Student: A leucine on a strand of ketosteroid isomerase has neighboring side chains from a nanobody's CDR1 resting against it. I'd like to understand the site around it.

The target is: MTSDEQLIRRLYDGFNQRDMEGVLVALADDVAWANGMEGTHIHGRDAVREYWTYQWSVIDPSVEPLSFAQSDDGSTIVEVHQIVRDLQGQVLLDEVIHHAFVVQGGRVQRFDIVGPSELKNVSY

The starting nanobody is: QVKLEESGGGLVQAGGSLRLSCAASGSTILLRVMGWFRQAPGKEREFVADISWSSGSTYYADSVKGRFTIYRDNYKNTVYLQMNSLKPEDTAVYYCNAKLPFTRRDYWGQGTQVTVSS

Predicted starting complex, target first:
């Protein structure tokens, strides 16, 4: 298991446990983070804090990494089982999706949600 | 999972109108965008219109601006396409499309035929 993979697993674990400060320290100060709720990107730790604070107030997401791979551009691609519930526990979304991470200097510099066409260049 | 059911297609004379409907079932609170694409015989599928589920912001292909109107009913999880001033070149299979949060996967209906006779 690479150090990048270990970092990403800790990030998912912290996210699932709602460990806000533990997850934020894994991010670069100027991180670019895909806002999966809006289909946009947000920038910087403060923006990610605000985004997750809002997200966790309206839904209950959980993420389980299933496999890790490298893209041609050096990104780490993660196959993820994502279940999203409302705050009453009703399942709203249950999908296998893909995430891409750029890790630099032991911190996540960029996070993207990856579509099927982008996966064709991935080596497992 | 999300299922999409289109309705409202049919045969209409040029200059006429039709209203297409597409109902989403399954995960209804987490719709991000719904819209319409179309595919005429021998052509690639092309974008027609979409609407943001939360804000209601709309976007139209140039070929349909001023003639088509997209709107939604958030309570029924249904998107509508009002098609006015129809032309023979609007003849196509019309596909409902949905985009959900947290995924780049598109969801598609089975399509409904629209035929505009001259």
């Amino acid at each position: 298991m690479t150090s990048d993979e270990q970092l990403i697993r800790r990030l998912y674990d912290g996210f699932n446990q709602r460990d806000m400060e533990g997850v934020l320290v894994a991010l670069a100060d100027d991180v670019a983070w895909a806002n999966g709720m809006e289909g946009t990107h947000i920038h910087g730790r403060d923006a990610v804090r605000e985004y997750w604070t809002y997200q966790w107030s309206v839904i209950d997401p959980s993420v389980e990494p299933l496999s890790f791979a490298q893209s041609d551009d050096g990104s780490t691609i993660v196959e993820v089982h994502q279940i999203v519930r409302d705050l009453q526990g009703q399942v709203l979304l249950d999908e296998v999706i893909h995430h891409a991470f750029v890790v630099q200097g032991g911190r996540v510099q960029r996070f993207d949600i990856v579509g099927p066409s982008e996966l064709k260049n991935v080596s497992y | 999972q999300v299922k999409l059911e289109e309705s409202g297609g049919g045969l209409v004379q040029a200059g006429g109108s039709l209203r297409l409907s597409c109902a989403a079932s399954g995960s209804t609170i987490l719709l991000r965008v719904m819209g319409w694409f179309r595919q005429a015989p021998g052509k690639e599928r092309e974008f027609v219109a979409d609407i943001s589920w939360s804000s209601g912001s709309t976007y139209y292909a140039d070929s349909v601006k001023g003639r088509f109107t997209i709107y939604r009913d958030n309570y029924k999880n249904t998107v509508y396409l009002q098609m006015n001033s129809l032309k023979p070149e609007d003849t196509a299979v019309y596909y409902c499309n949905a985009k959900l949060p947290f995924t780049r996967r598109d969801y598609w209906g089975q399509g409904t035929q629209v035929t505009v006779s001259s």

How do they meet?

Tutor: That leucine is the target's Leu92, numbering sequentially along each chain rather than by an antibody scheme. All structures and effects on binding here come from computed models of the complex, not from measurement.

In the binder's CDR1, Ile29 and Leu30 touch that leucine, and Arg32 lies against target Glu38. In CDR3, Phe102 sits among target residues including Met37, Ile59 and Val84, while Arg104 and Arg105 form salt bridges with target Glu118 and Glu95, respectively. Each mutant is built on and compared with the best design so far, the reference.

Student: What does P101E do in CDR3?

Tutor: Predicted binding is improved, and this mutant becomes the reference. Proline only grazes the target, whereas glutamate settles against its Gly36 and Met37. Binder Phe102 gains a backbone hydrogen bond to target Gln82, Thr103 bonds to target Glu95, and Leu30 reaches target Leu93, although some contacts go, including the Arg105 salt bridge. Removing proline's rigid ring may let the loop seat differently.

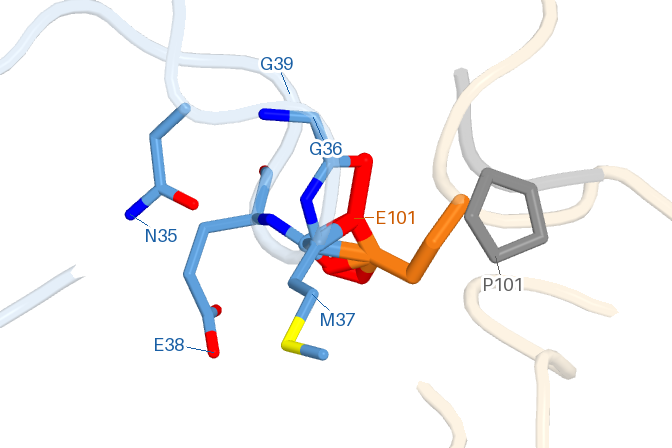
P101E near target Gly36, Met37 and Glu38, with the old side chain in gray, the new one in orange and target residues in blue. In every panel, a dashed line is a polar contact in that particular model; the text counts only contacts that most of the models share.

Student: And I29T, in CDR1?

Tutor: It underperforms in silico. Isoleucine rests on target Leu92, and with threonine the complex cannot be modelled reliably. A smaller, more polar side chain is probably a poorer partner for that leucine.

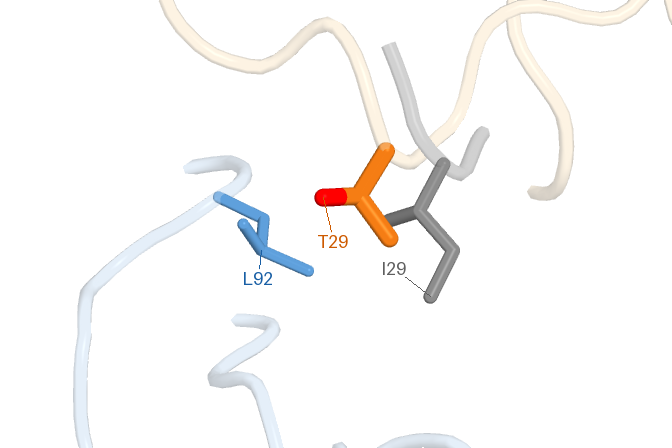
I29T beside target Leu92.

Student: What about L30I next door?

Tutor: That is computed to be strongly unfavorable. Binder Leu30 lies across target Leu92 and Leu93, but the mutant has no dependable placement. Isoleucine is just as large and hydrophobic, so the likely problem is shape: it branches closer to the backbone.

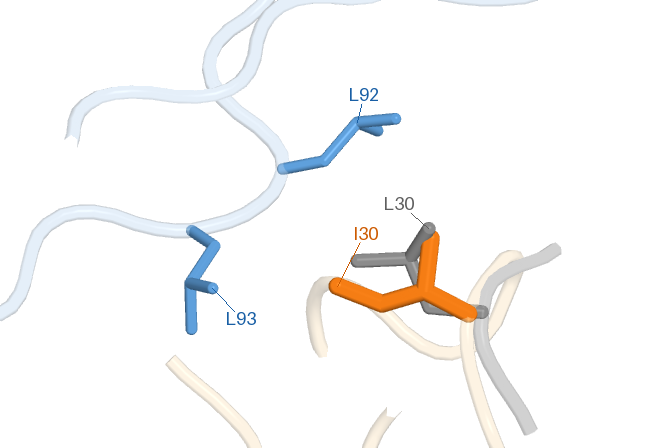
L30I with target Leu92 and Leu93.

Student: Back in CDR3, how does F102L fare?

Tutor: It is predicted to stabilize the complex, and is carried forward. Phenylalanine touches target Gln55, Ile59 and Val84. Leucine keeps the Val84 contact and the backbone hydrogen bond to target Gln82. Losing contacts doesn't explain a gain, though a smaller aliphatic group may fit more easily than the ring.

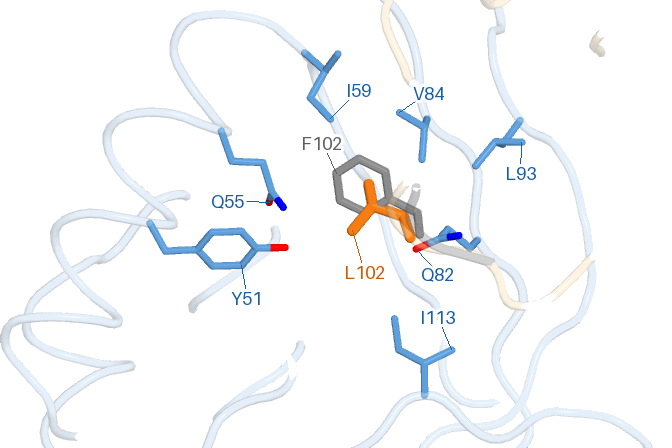
F102L among target Gln55, Ile59, Gln82 and Val84.

Student: What happens to L30I on this new reference?

Tutor: Predicted binding is again greatly reduced. Binder Leu30 now touches target Ile59 as well as Leu92 and Leu93, and isoleucine still yields no trustworthy model. The preference for leucine holds with either residue at binder position 102.

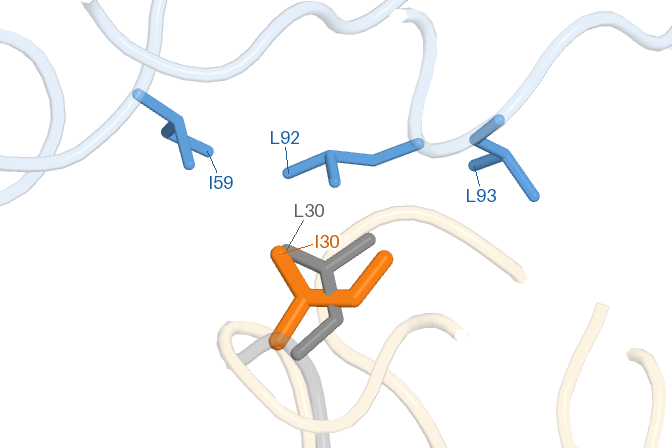
L30I with target Ile59, Leu92 and Leu93.

Student: And L102A?

Tutor: It is expected to reduce affinity sharply. Leucine provides packing against target Val84 and a backbone bond to Gln82, while the alanine mutant's placement is uncertain. Alanine has the same backbone groups, so I infer that a methyl side chain is too short to hold the loop against this hydrophobic patch.

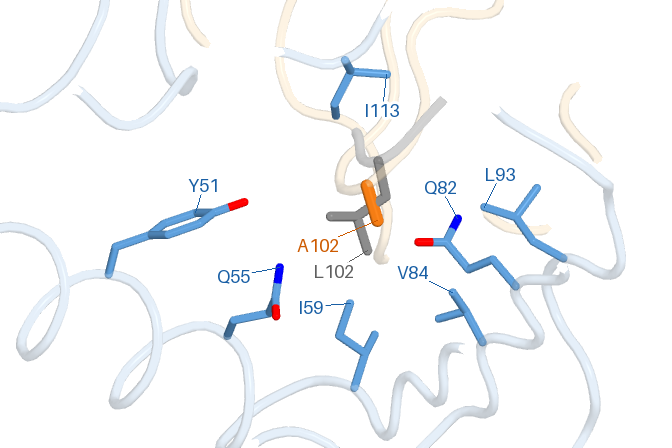
L102A surrounded by target Gln55, Ile59, Gln82 and Val84.

Student: How does T103S compare?

Tutor: The substitution is computed to be unfavorable. Both residues hydrogen-bond to target Glu95, but only threonine also leans on target Leu93. That suggests its methyl group makes a useful nonpolar contact, so threonine stays.

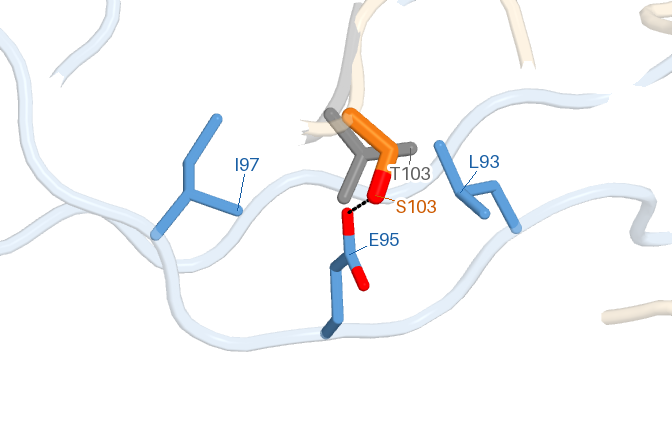
T103S alongside target Leu93, Glu95 and Ile97.

Student: What does Y107G do?

Tutor: Predicted binding is essentially unchanged, so the reference keeps tyrosine. By now that ring only brushes target Leu93, and glycine makes no persistent contact. Binder Glu101 and Leu102 pick up contacts with target Tyr51 and Gln55, respectively, without a net benefit. Position 107 appears peripheral.

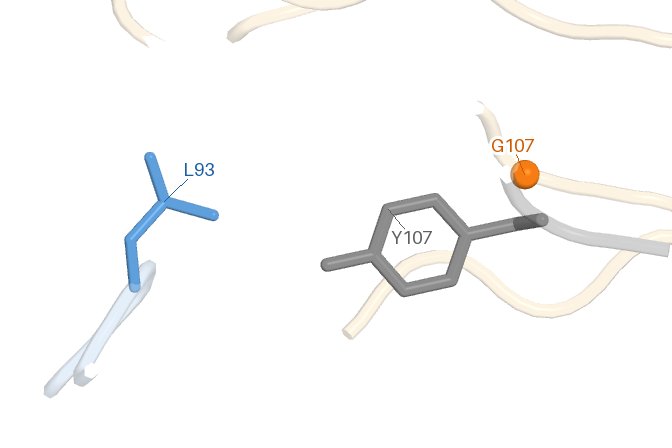
Y107G near target Leu93.

Student: What about two substitutions together, E101M/T103I?

Tutor: The pair outperforms the reference in silico and replaces it. Binder Glu101 makes only glancing contacts at this stage, while methionine packs against target Met37. Ile103 gives up threonine's hydrogen bond to target Glu95 but lies along Leu93, Glu95 and Ile97, a strand face whose hydrocarbon surface plausibly suits it.

Elsewhere, binder Gln1 gains a hydrogen bond to target Glu95, Leu30 reaches target Val84, and Arg32 meets target Glu38. Neither substitution appears alone, so the credit can't be divided.

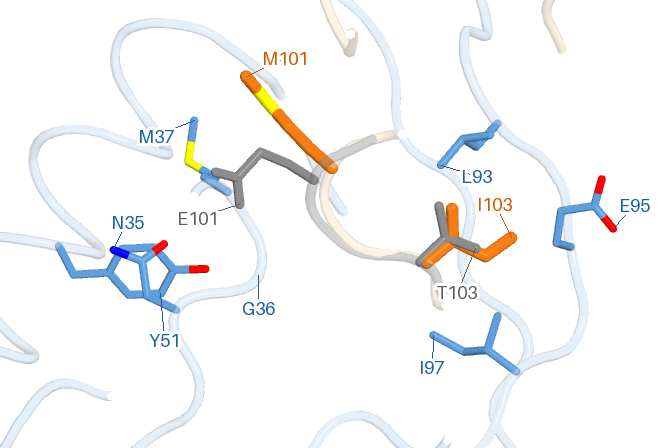
E101M/T103I with target Met37, Leu93, Glu95 and Ile97.

Student: How does L30S turn out?

Tutor: It is predicted to destabilize the complex severely. Binder Leu30 now nestles among target Ile59, Val84, Leu92 and Leu93, and serine gives no reliable bound arrangement. A short polar side chain presumably leaves that cluster uncovered. Together with the isoleucine results, this suggests a need for both hydrophobicity and leucine's shape.

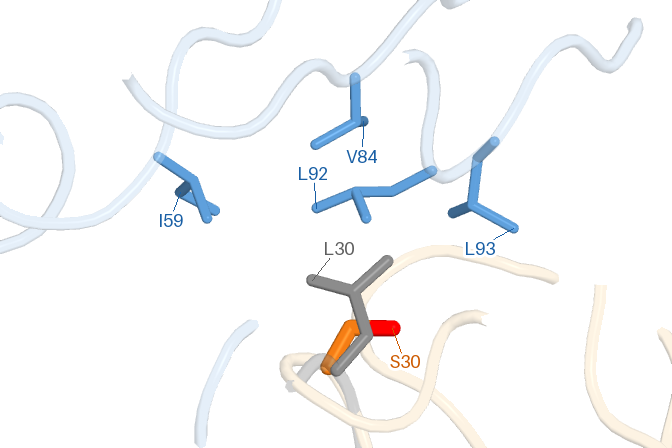
L30S laid onto the earlier design's pose, with target Ile59, Val84, Leu92 and Leu93.

Student: And R32W/L102Y?

Tutor: This mutant underperforms by a wide margin in silico. Binder Arg32 lies along target Met37, Glu38 and Gly39, whereas tryptophan finds no lasting contact. Tyr102 keeps leucine's backbone bond to target Gly36, touches more of the site, including Met37, Ile59 and Leu93, and hydrogen-bonds to Gln55, but lacks the backbone bond to Gln82.

The nanobody also shifts. Its Ser54 meets target Tyr54, while Gln1 loses target Glu95 and Ser27 loses target Leu92. Extra contacts at one residue can thus accompany a poorer overall prediction, and either substitution could be responsible.

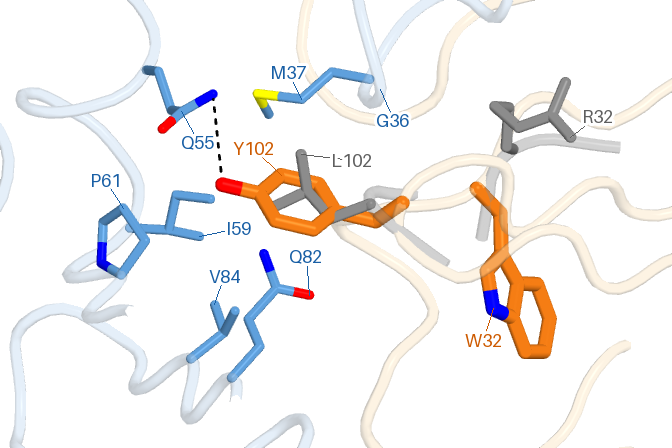
R32W/L102Y with target Gly36, Met37, Gln55, Ile59, Gln82 and Val84.

Student: What is the effect of R104W?

Tutor: Predicted binding is much reduced. Arginine runs along target Ile113, Val114 and Gly115 and forms a salt bridge with Glu118. Tryptophan retains a hydrogen bond to the Ile113 backbone and some packing, but loses Gly115 and the salt bridge. The binder moves, and its Leu30 leaves target Val84. The missing charge, the added bulk or both may be to blame.

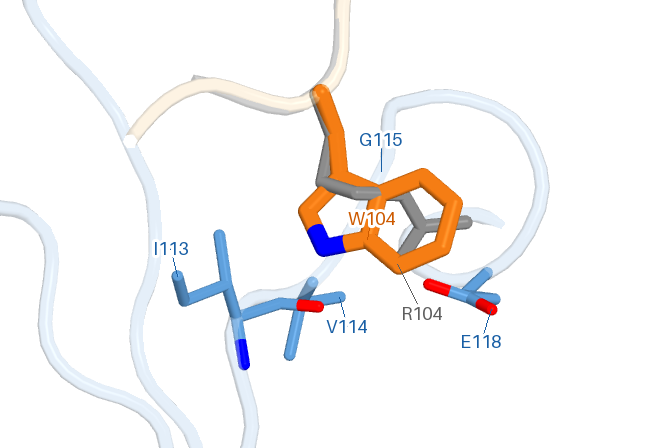
R104W beside target Ile113, Val114, Gly115 and Glu118.

Student: And tryptophan one position earlier, I103W?

Tutor: That is computed to be highly unfavorable. Isoleucine fits along target Leu93, Glu95 and Ile97, but the mutant cannot be placed with confidence. Since serine seems to offer too little packing here and tryptophan may be too bulky, a medium-sized side chain looks most suitable.

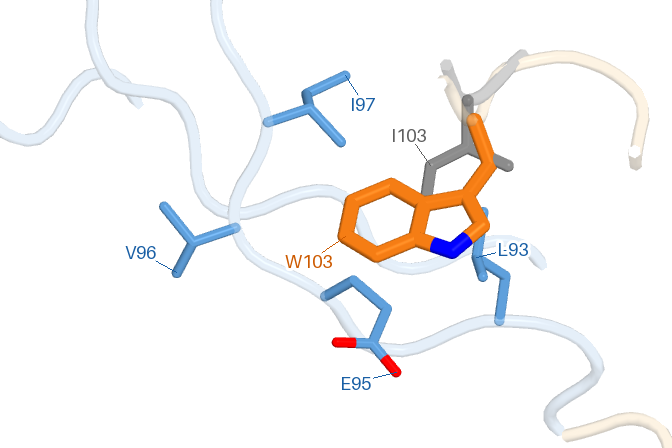
I103W with target Leu93, Glu95, Val96 and Ile97.

Student: How about R104K?

Tutor: It is expected to leave affinity about the same, and arginine stays. Lysine loses the hydrogen bond to the backbone of target Ile113, yet keeps the packing from Ile113 to Gly115 and the salt bridge with Glu118. Tryptophan keeps that hydrogen bond and fares far worse, so a long, flexible, positive side chain seems to matter more than the bond does.

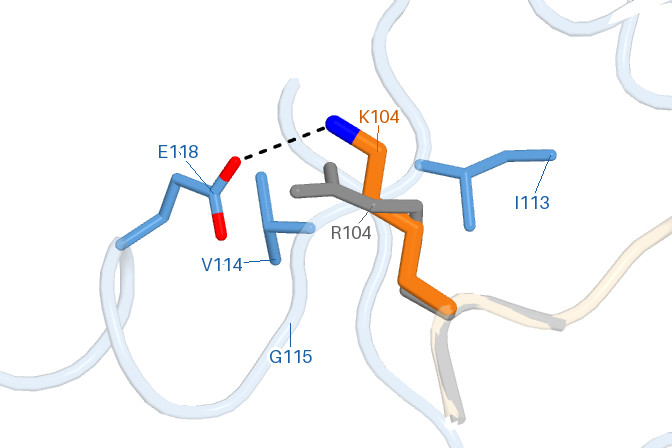
R104K beside target Ile113, Val114, Gly115 and Glu118.

Student: What does R32Y/L102S do?

Tutor: It is predicted to destabilize the complex greatly. In the reference, Arg32 covers target Met37 through Gly39, and Leu102 touches target Gly36 and Val84. The mutant gives no credible structure to compare. Serine may be too small at 102, as alanine seems to be, but its effect can't be separated from that of replacing Arg32.

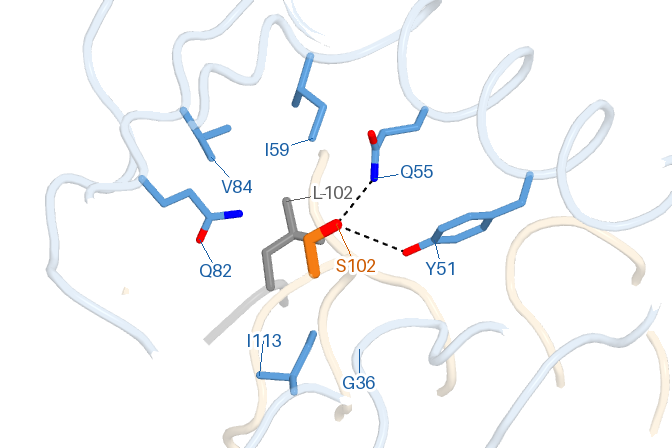
L102S among target Gly36, Gln55, Ile59, Gln82 and Val84.

Student: Which design comes out best overall?

Tutor: The one carrying P101M/F102L/T103I, with position 101 reached by way of glutamate. It far outperforms the starting nanobody in silico, and its interface is predicted with confidence.

Its sequence is: QVKLEESGGGLVQAGGSLRLSCAASGSTILLRVMGWFRQAPGKEREFVADISWSSGSTYYADSVKGRFTIYRDNYKNTVYLQMNSLKPEDTAVYYCNAKLMLIRRDYWGQGTQVTVSS

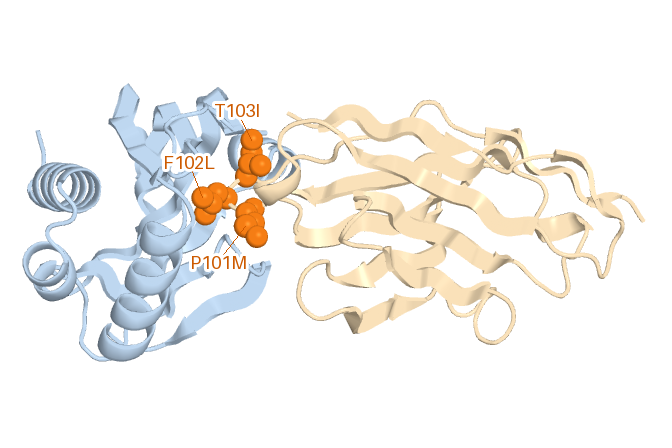
The whole final complex, with the target in pale blue, the binder in pale orange and side chains that differ from the start as orange spheres.

Student: So what does this target want from a binder?

Tutor: The predictions favor medium-sized aliphatic side chains over the target's Ile59, Val84, Leu92, Leu93 and Ile97. In CDR1, that means isoleucine at 29 and, especially, leucine at 30. In CDR3, it means leucine at 102, with backbone bonds to target Gly36 and Gln82. Ile103 along the strand and Met101 against target Met37 are supported as a pair.

Around that core, they favor arginine or lysine at binder position 104 to pair with target Glu118. Binder Gln1 and Arg105 supply polar partners for target Glu95, though neither is varied. Arg32 is sensible to keep, with the caveat that it is only replaced in double mutants, and Tyr107 seems dispensable.

They disfavor small or polar replacements at 29, 30, 102 and 103, isoleucine at 30, and tryptophan at 103 or 104, and they prefer moving away from proline at 101. On this surface, matching shape appears to count for more than adding bulk.